A binder for this site on a DUF4468 domain-containing protein from an unclassified Flavobacterium had to meet two kinds of chemistry. The strands presented mostly aromatic and aliphatic side chains, while the adjoining loops mixed hydrophobic residues with aspartates and serines. Covering nonpolar surface is generally favorable, but taking water away from a charged group is costly.

Target sequence: MIKKILLIMLLLPLLAEAQTFERAKKDFVEELNAILKDATTIHWAFSDRMTVEKPFEISQDSMLSVTVRYTTDSTFYDVCMRAPMKQVDVVMQDIYIIVFFKGEDVGHYKSPDNSTEQEFVYNDNMFFVGDSLDSSDNPALLRLQAKLQALLPFYRKPK

Starting minibinder: MSLEELFERLKKRIKQRDRAVSKLIKFLESGKKDDHGIMQLLHWVVESFERVDKAIDDIIEKLNQ

Co-folded model of the target and the binder:
């Protein structure tokens, strides 16, 4: 009886921390996907049209990823970015809203035309999220920055 | 908007342009043949120049007041 109660009391703080971590992940990913959705509706005034094939998500091994599709009249191709959350540095607006990574941690992948089989293309430090208004007080950027600050400590803790 | 604020905005946009150009040059020097990547970097560079030009125009307009 007493040993079971002590074990439960030791587990409660760990469960609360795990719930906070899952909530922080959800909040961050939802903001990323909201920004991406707005980008798909506002300004692909290029020859290509972008749709979201796989929304932003953070995997169990803590990889941030997204897959978008570009379509022309007769062809499409997919573009994917993947990067480890542990390497996130900061999110800023550098014309576009970009999650910057500490090193060349962002893998960029592209499919051949009319295929979904993605191939590695290059690494860099920039994970493009979407376009935004050129404003010093961009509310979406400010919300994303706050949500990242809440999330990052969970990735920087030693195991 | 004050003249000081306009100059700070110009400085920020010049830095953004320099980064965009540097990224395009690095990509071209890599020898990678990726039409999507090149097109996106070109659009980023074009946008960055337009934003610098606008910031300069805004300063000129302020100085003429």

All structures and binding outcomes here were computed from modelled interfaces, and none was measured.

At the start, the binder's first helix paired R13 with target D134 and R19 with target D94, and its connecting loop lay against target V121 and Y122. The second helix set H36 among target Y70, Y77, V79 and K110, and W44 against target D94, I95, Y96, I98, M126 and F128. Each round mutated the current lead, the best design up to that point, and mutations were carried forward only when the variant improved on it.

Round 1 tested R19E in the first helix, and the variant was predicted to be a far weaker binder than the starting design. The arginine had formed a salt bridge with target D94. Glutamate reversed that charge, probably turning attraction into repulsion, and the binder could no longer be placed reliably.

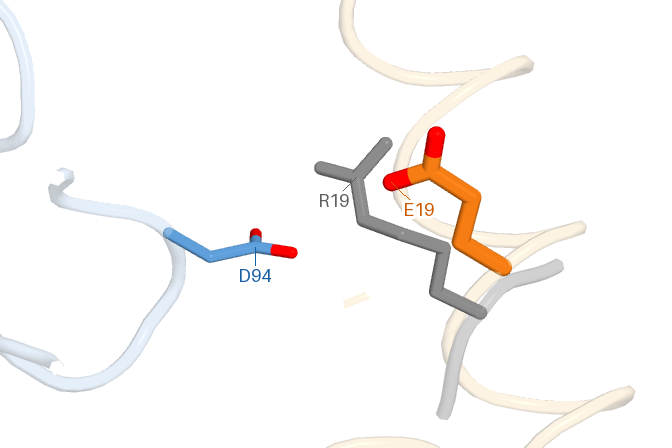
Binder mutation R19E beside target D94, with the old side chain in gray, the new one in orange and the target in blue. In every panel, a dashed line is a polar contact in that particular model; the description keeps to bonds found in a majority of the models.

Round 2 introduced K26R/F27L into the same helix, and predicted binding deteriorated. Binder K26 had no lasting partner, whereas F27 had rested on target Y122. Loss of this contact between aromatic rings was a plausible cause, but the variant gave no dependable complex and the two mutations were not separated.

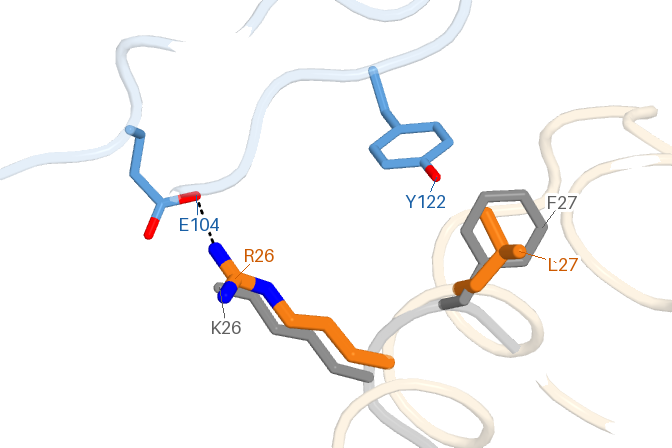
K26R/F27L with target E104 and Y122.

Carrying R13Q/R19E in round 3, the binder was expected to attach far less firmly. These first-helix arginines had formed salt bridges to target D134 and D94, respectively, and no clear binding mode emerged without them. Because R19E alone had been so damaging, the cost of R13Q could not be judged.

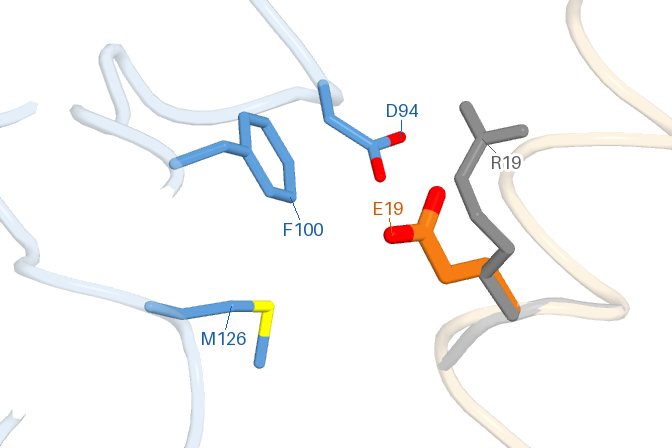
R19E overlaid on the earlier design's pose, with target D94, F100 and M126.

Round 4 brought E47M/R51Y to the second helix, and this variant bound better in the model. Binder E47 had only grazed target I95, whereas methionine settled against it. Tyrosine at 51 gave up the arginine's salt bridge to target D134 but kept the I95 contact, lay against target L133 and hydrogen-bonded to its backbone. Elsewhere, binder K23 gained a salt bridge to target D94, and binder H43 met target H43 and Y96. Uncharged side chains may have suited the hydrophobic I95 better, although neither mutation could be credited alone. The variant became the current lead.

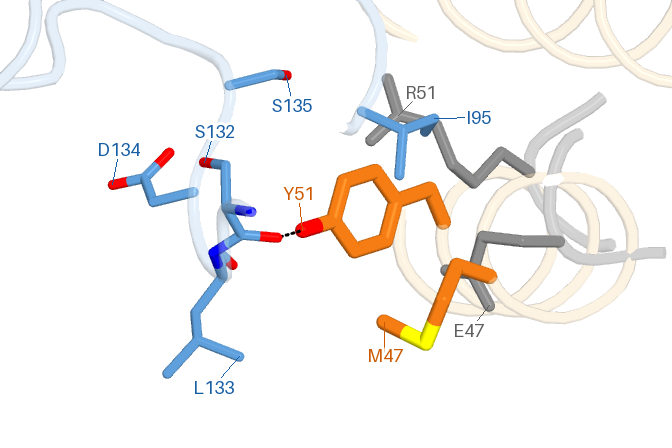
E47M/R51Y with target I95 and the loop from S132 to S135.

In round 5, the R13I variant was predicted to be weaker than the current lead. By now this first-helix position held no stable contact, as either arginine or isoleucine. Binder Q16 gained contact with target D94 and binder Y51 with target S135, but the salt bridge from binder K23 to D94 disappeared. The penalty therefore seemed indirect.

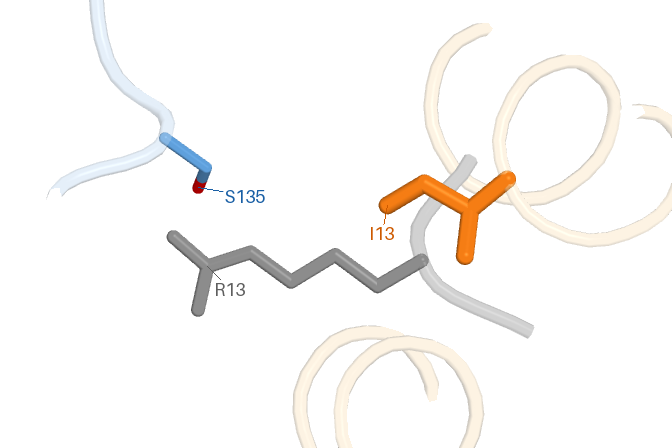
R13I with target S135.

With Q16R in round 6, computed binding deteriorated. The first-helix glutamine had just brushed target D94 and I95, while arginine leaned on D94 and hydrogen-bonded to the backbone of target Q93. Binder K23 again lost its salt bridge to D94, suggesting that a new contact can displace a more valuable one.

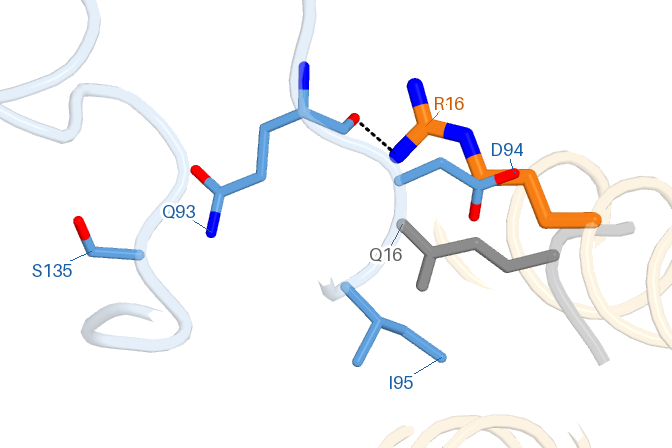
Q16R with target Q93, D94, I95 and S135.

Bearing Q16D/V46A/Y51F in round 7, the binder was expected to hold less firmly. Aspartate at 16 put a negative charge near target D94. In the second helix, alanine scarcely reached target W44, which valine had contacted. Phenylalanine lay against target I95 and D134 but lacked the tyrosine hydroxyl, and the hydrogen bond to the target L133 backbone was gone. Any of these changes could have contributed.

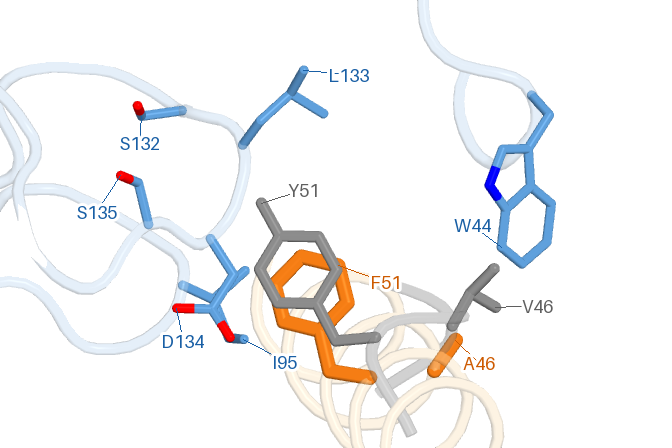
V46A/Y51F with target W44, I95, L133 and D134.

Round 8 placed H36D/M39D/L42F in the second helix, and the variant was predicted to bind far worse. Binder H36 had nestled among target Y70, Y77, V79 and K110, M39 had touched target F46, and L42 had no regular partner. No convincing complex formed, perhaps because carboxylates are costly to bury against such largely nonpolar surfaces.

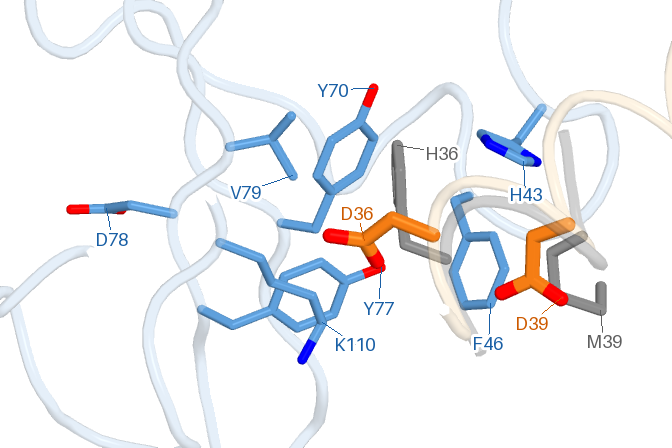
H36D/M39D overlaid on the earlier pose, with target F46, Y70, Y77, V79 and K110.

The Q40S variant of round 9 was, by prediction, a much weaker binder than the current lead. This second-helix glutamine had lain against target Y96 and F128, with a backbone hydrogen bond to Y96. Serine was probably too short to cover those rings, and the variant's placement was uncertain.

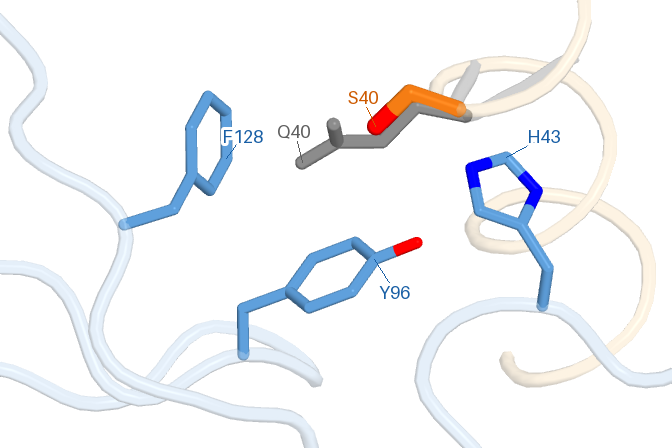
Q40S overlaid on the earlier pose, with target H43, Y96 and F128.

Round 10 combined H36V/H43F/W44L, and modelled binding deteriorated sharply. Each of these second-helix residues had supplied a hydrogen bond as well as packing: binder H36 to target Y77, binder H43 to target Y96, and binder W44 to the backbone of target D94. None of the new side chains could hydrogen-bond, which may explain the lack of a reliable complex, though the individual costs remained unknown.

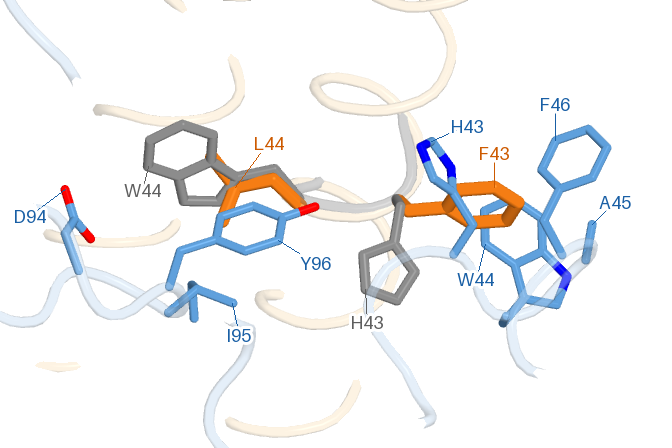
Binder H43F/W44L overlaid on the earlier pose, with target H43, W44, D94, I95 and Y96.

Carrying R13E/Q16E/Y51H in round 11, the binder was expected to attach much less firmly. Binder R13 and Q16 had made little contact, but glutamates there would bring negative charge toward the acidic target loops. Histidine might also have fallen short of target I95 and L133, which tyrosine had reached. No trustworthy structure was available to check either idea.

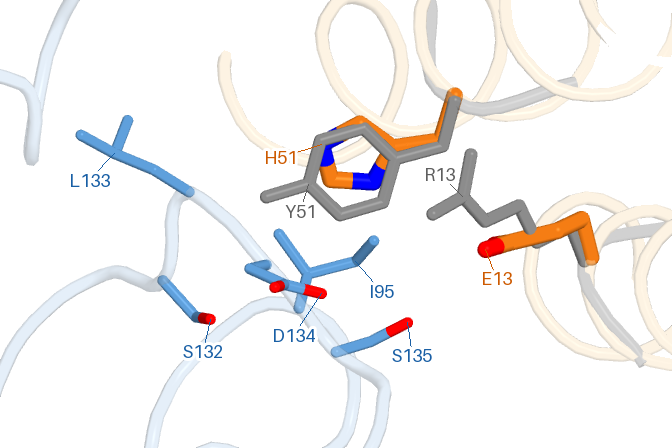
R13E/Y51H overlaid on the earlier pose, with target I95, L133, D134 and S135.

Round 12 made the first-helix mutation K23R, and the variant was predicted to bind better. Arginine preserved the salt bridge to target D94 and also rested on target M126, probably because its broad guanidinium group offered more surface with the same charge. Binder Q16 gained a hydrogen bond to D94, while binder H43 gained one to target W44 and touched target A45. K23R was carried forward.

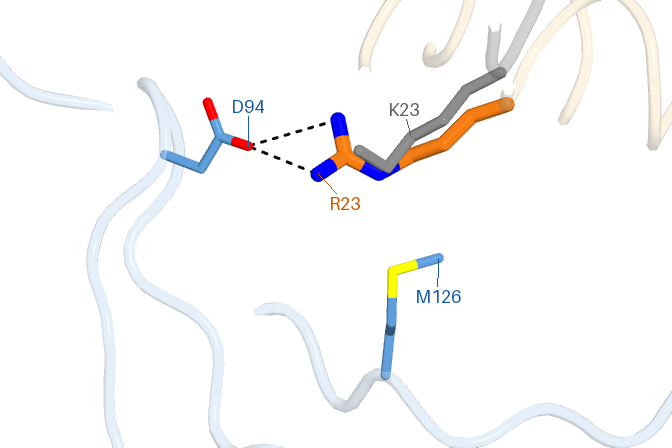
K23R with target D94 and M126.

In round 13, the K32I variant was computed to be stronger than the current lead. Both side chains at this loop position lay against target Y122, and isoleucine may have covered the ring without the cost of a nearby charge. Binder H43 lost its hydrogen bond to target W44, and binder M47 its contact with that residue, yet the variant became the current lead.

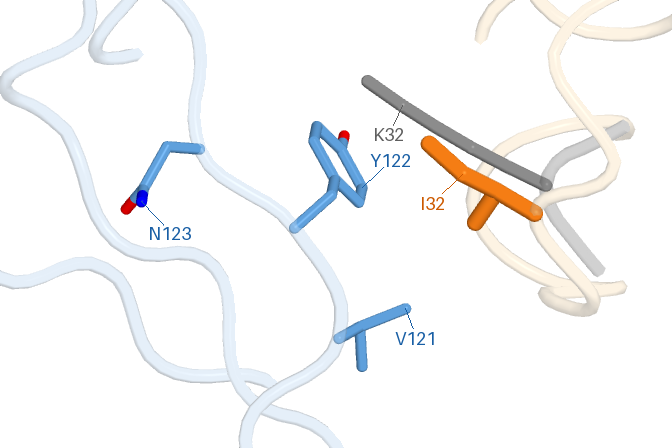
K32I with target V121, Y122 and N123.

Round 14 introduced R19I/F27Y into the first helix, and predicted binding fell steeply. Tyrosine kept the contact that phenylalanine had made with target Y122. Isoleucine offered nothing in place of the salt bridge to target D94, and binder Q16 also lost its hydrogen bond there. Together with round 1, this pointed to R19I as the likelier cause, without isolating it.

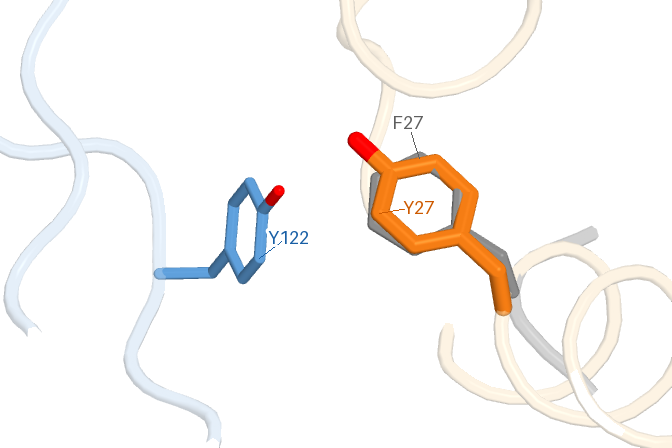
F27Y with target Y122.

With H36L in round 15, the binder was expected to hold far less firmly. The second-helix histidine had fitted among target Y70, Y77, V79 and K110, hydrogen-bonding to Y77, whereas leucine gave no well-defined complex. Hydrophobic bulk apparently could not replace a flat, polar ring.

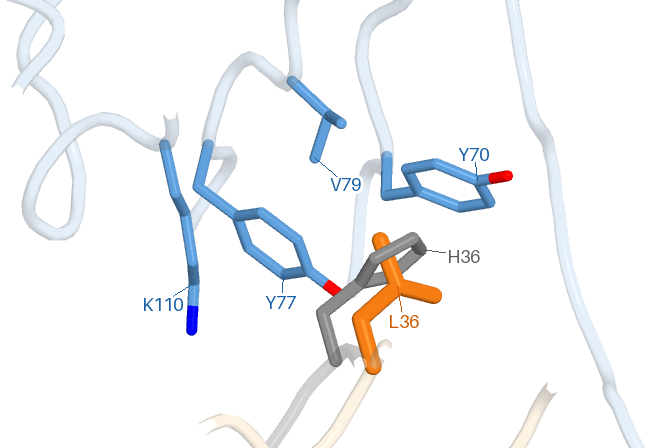
H36L with target Y70, Y77, V79 and K110.

Round 16 tested D34W/H36F/Y51K, which bound far worse in the model. Binder D34, in the loop, had touched target V121, and Y51 had by now been lying on target I95 and D134, hydrogen-bonded to the latter's backbone. Tryptophan added bulk, lysine removed a ring, and phenylalanine could not reproduce the histidine's hydrogen bond to target Y77. With no secure placement, these effects could not be disentangled.

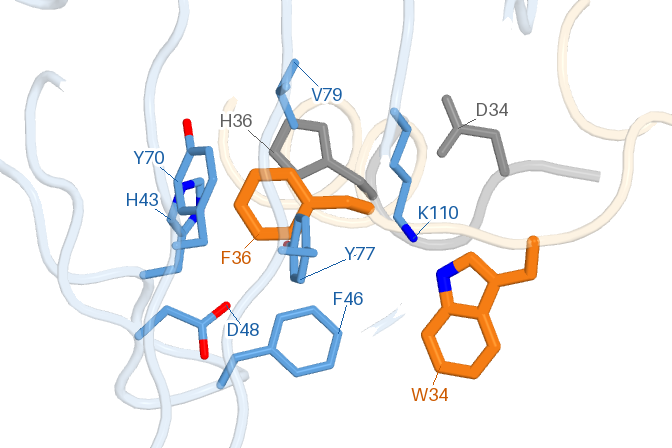
D34W/H36F overlaid on the earlier pose, with target F46, D48, Y70, Y77, V79 and K110.

The R9N/F27W/M47Q variant of round 17 was predicted to be a stronger binder than the current lead. Binder position 9, in the first helix, had no lasting contact before or after. Tryptophan offered target Y122 a larger ring system than phenylalanine had, and glutamine retained methionine's contact with target I95. Binder R13 gained a hydrogen bond to the backbone of target D134, and binder Q16 also bonded to that residue. The benefit could not be assigned to one mutation, and all three were kept.

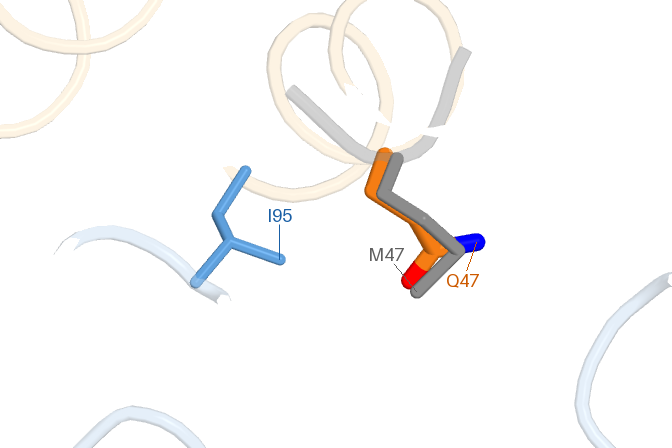
M47Q with target I95.

Round 18 introduced R13Q/R23M/Y51R, and computed binding deteriorated greatly. The first-helix mutations removed the charges that had paired with target D134 and D94, while Y51R replaced the ring covering target I95 and D134. No reliable complex emerged. Since the starting design had accommodated R51, the lost salt bridges were a plausible but unproven cause.

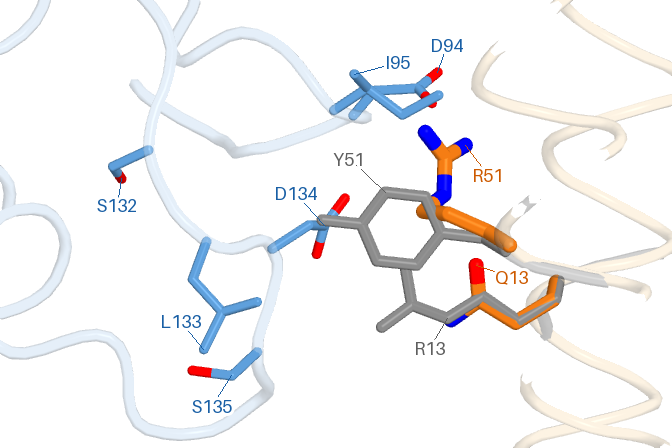
R13Q/Y51R overlaid on the earlier pose, with target D94, I95, L133 and D134.

The best design was that of round 17, carrying R9N/K23R/F27W/K32I/E47Q/R51Y relative to the start. Its interface was modelled with confidence, and it was predicted to bind far better than the starting design.

Final sequence: MSLEELFENLKKRIKQRDRAVSRLIKWLESGIKDDHGIMQLLHWVVQSFEYVDKAIDDIIEKLNQ

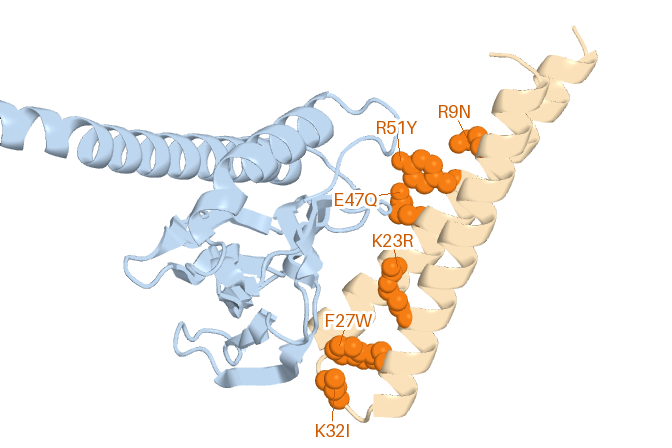
The final complex, with the target in pale blue, the binder in pale orange and side chains that differ from the start as orange spheres.

The predictions favored a binder whose first helix met the target's aspartates with positive charge: R19 and R23 for target D94, and K12 and R13 for target D134, with a neutral Q16 hydrogen-bonding to both. On the second helix they favored residues that combined packing with hydrogen bonding, namely H36 beside target Y70 and Y77, binder Q40, H43 and W44 around target Y96, and Y51 against target I95 and D134. An aromatic residue at binder position 27 and isoleucine at 32 suited target Y122, and an uncharged methionine or glutamine at 47 suited target I95. They disfavored acidic side chains facing the target's aspartates, a short side chain at 40, and every variant that replaced H36 or R19.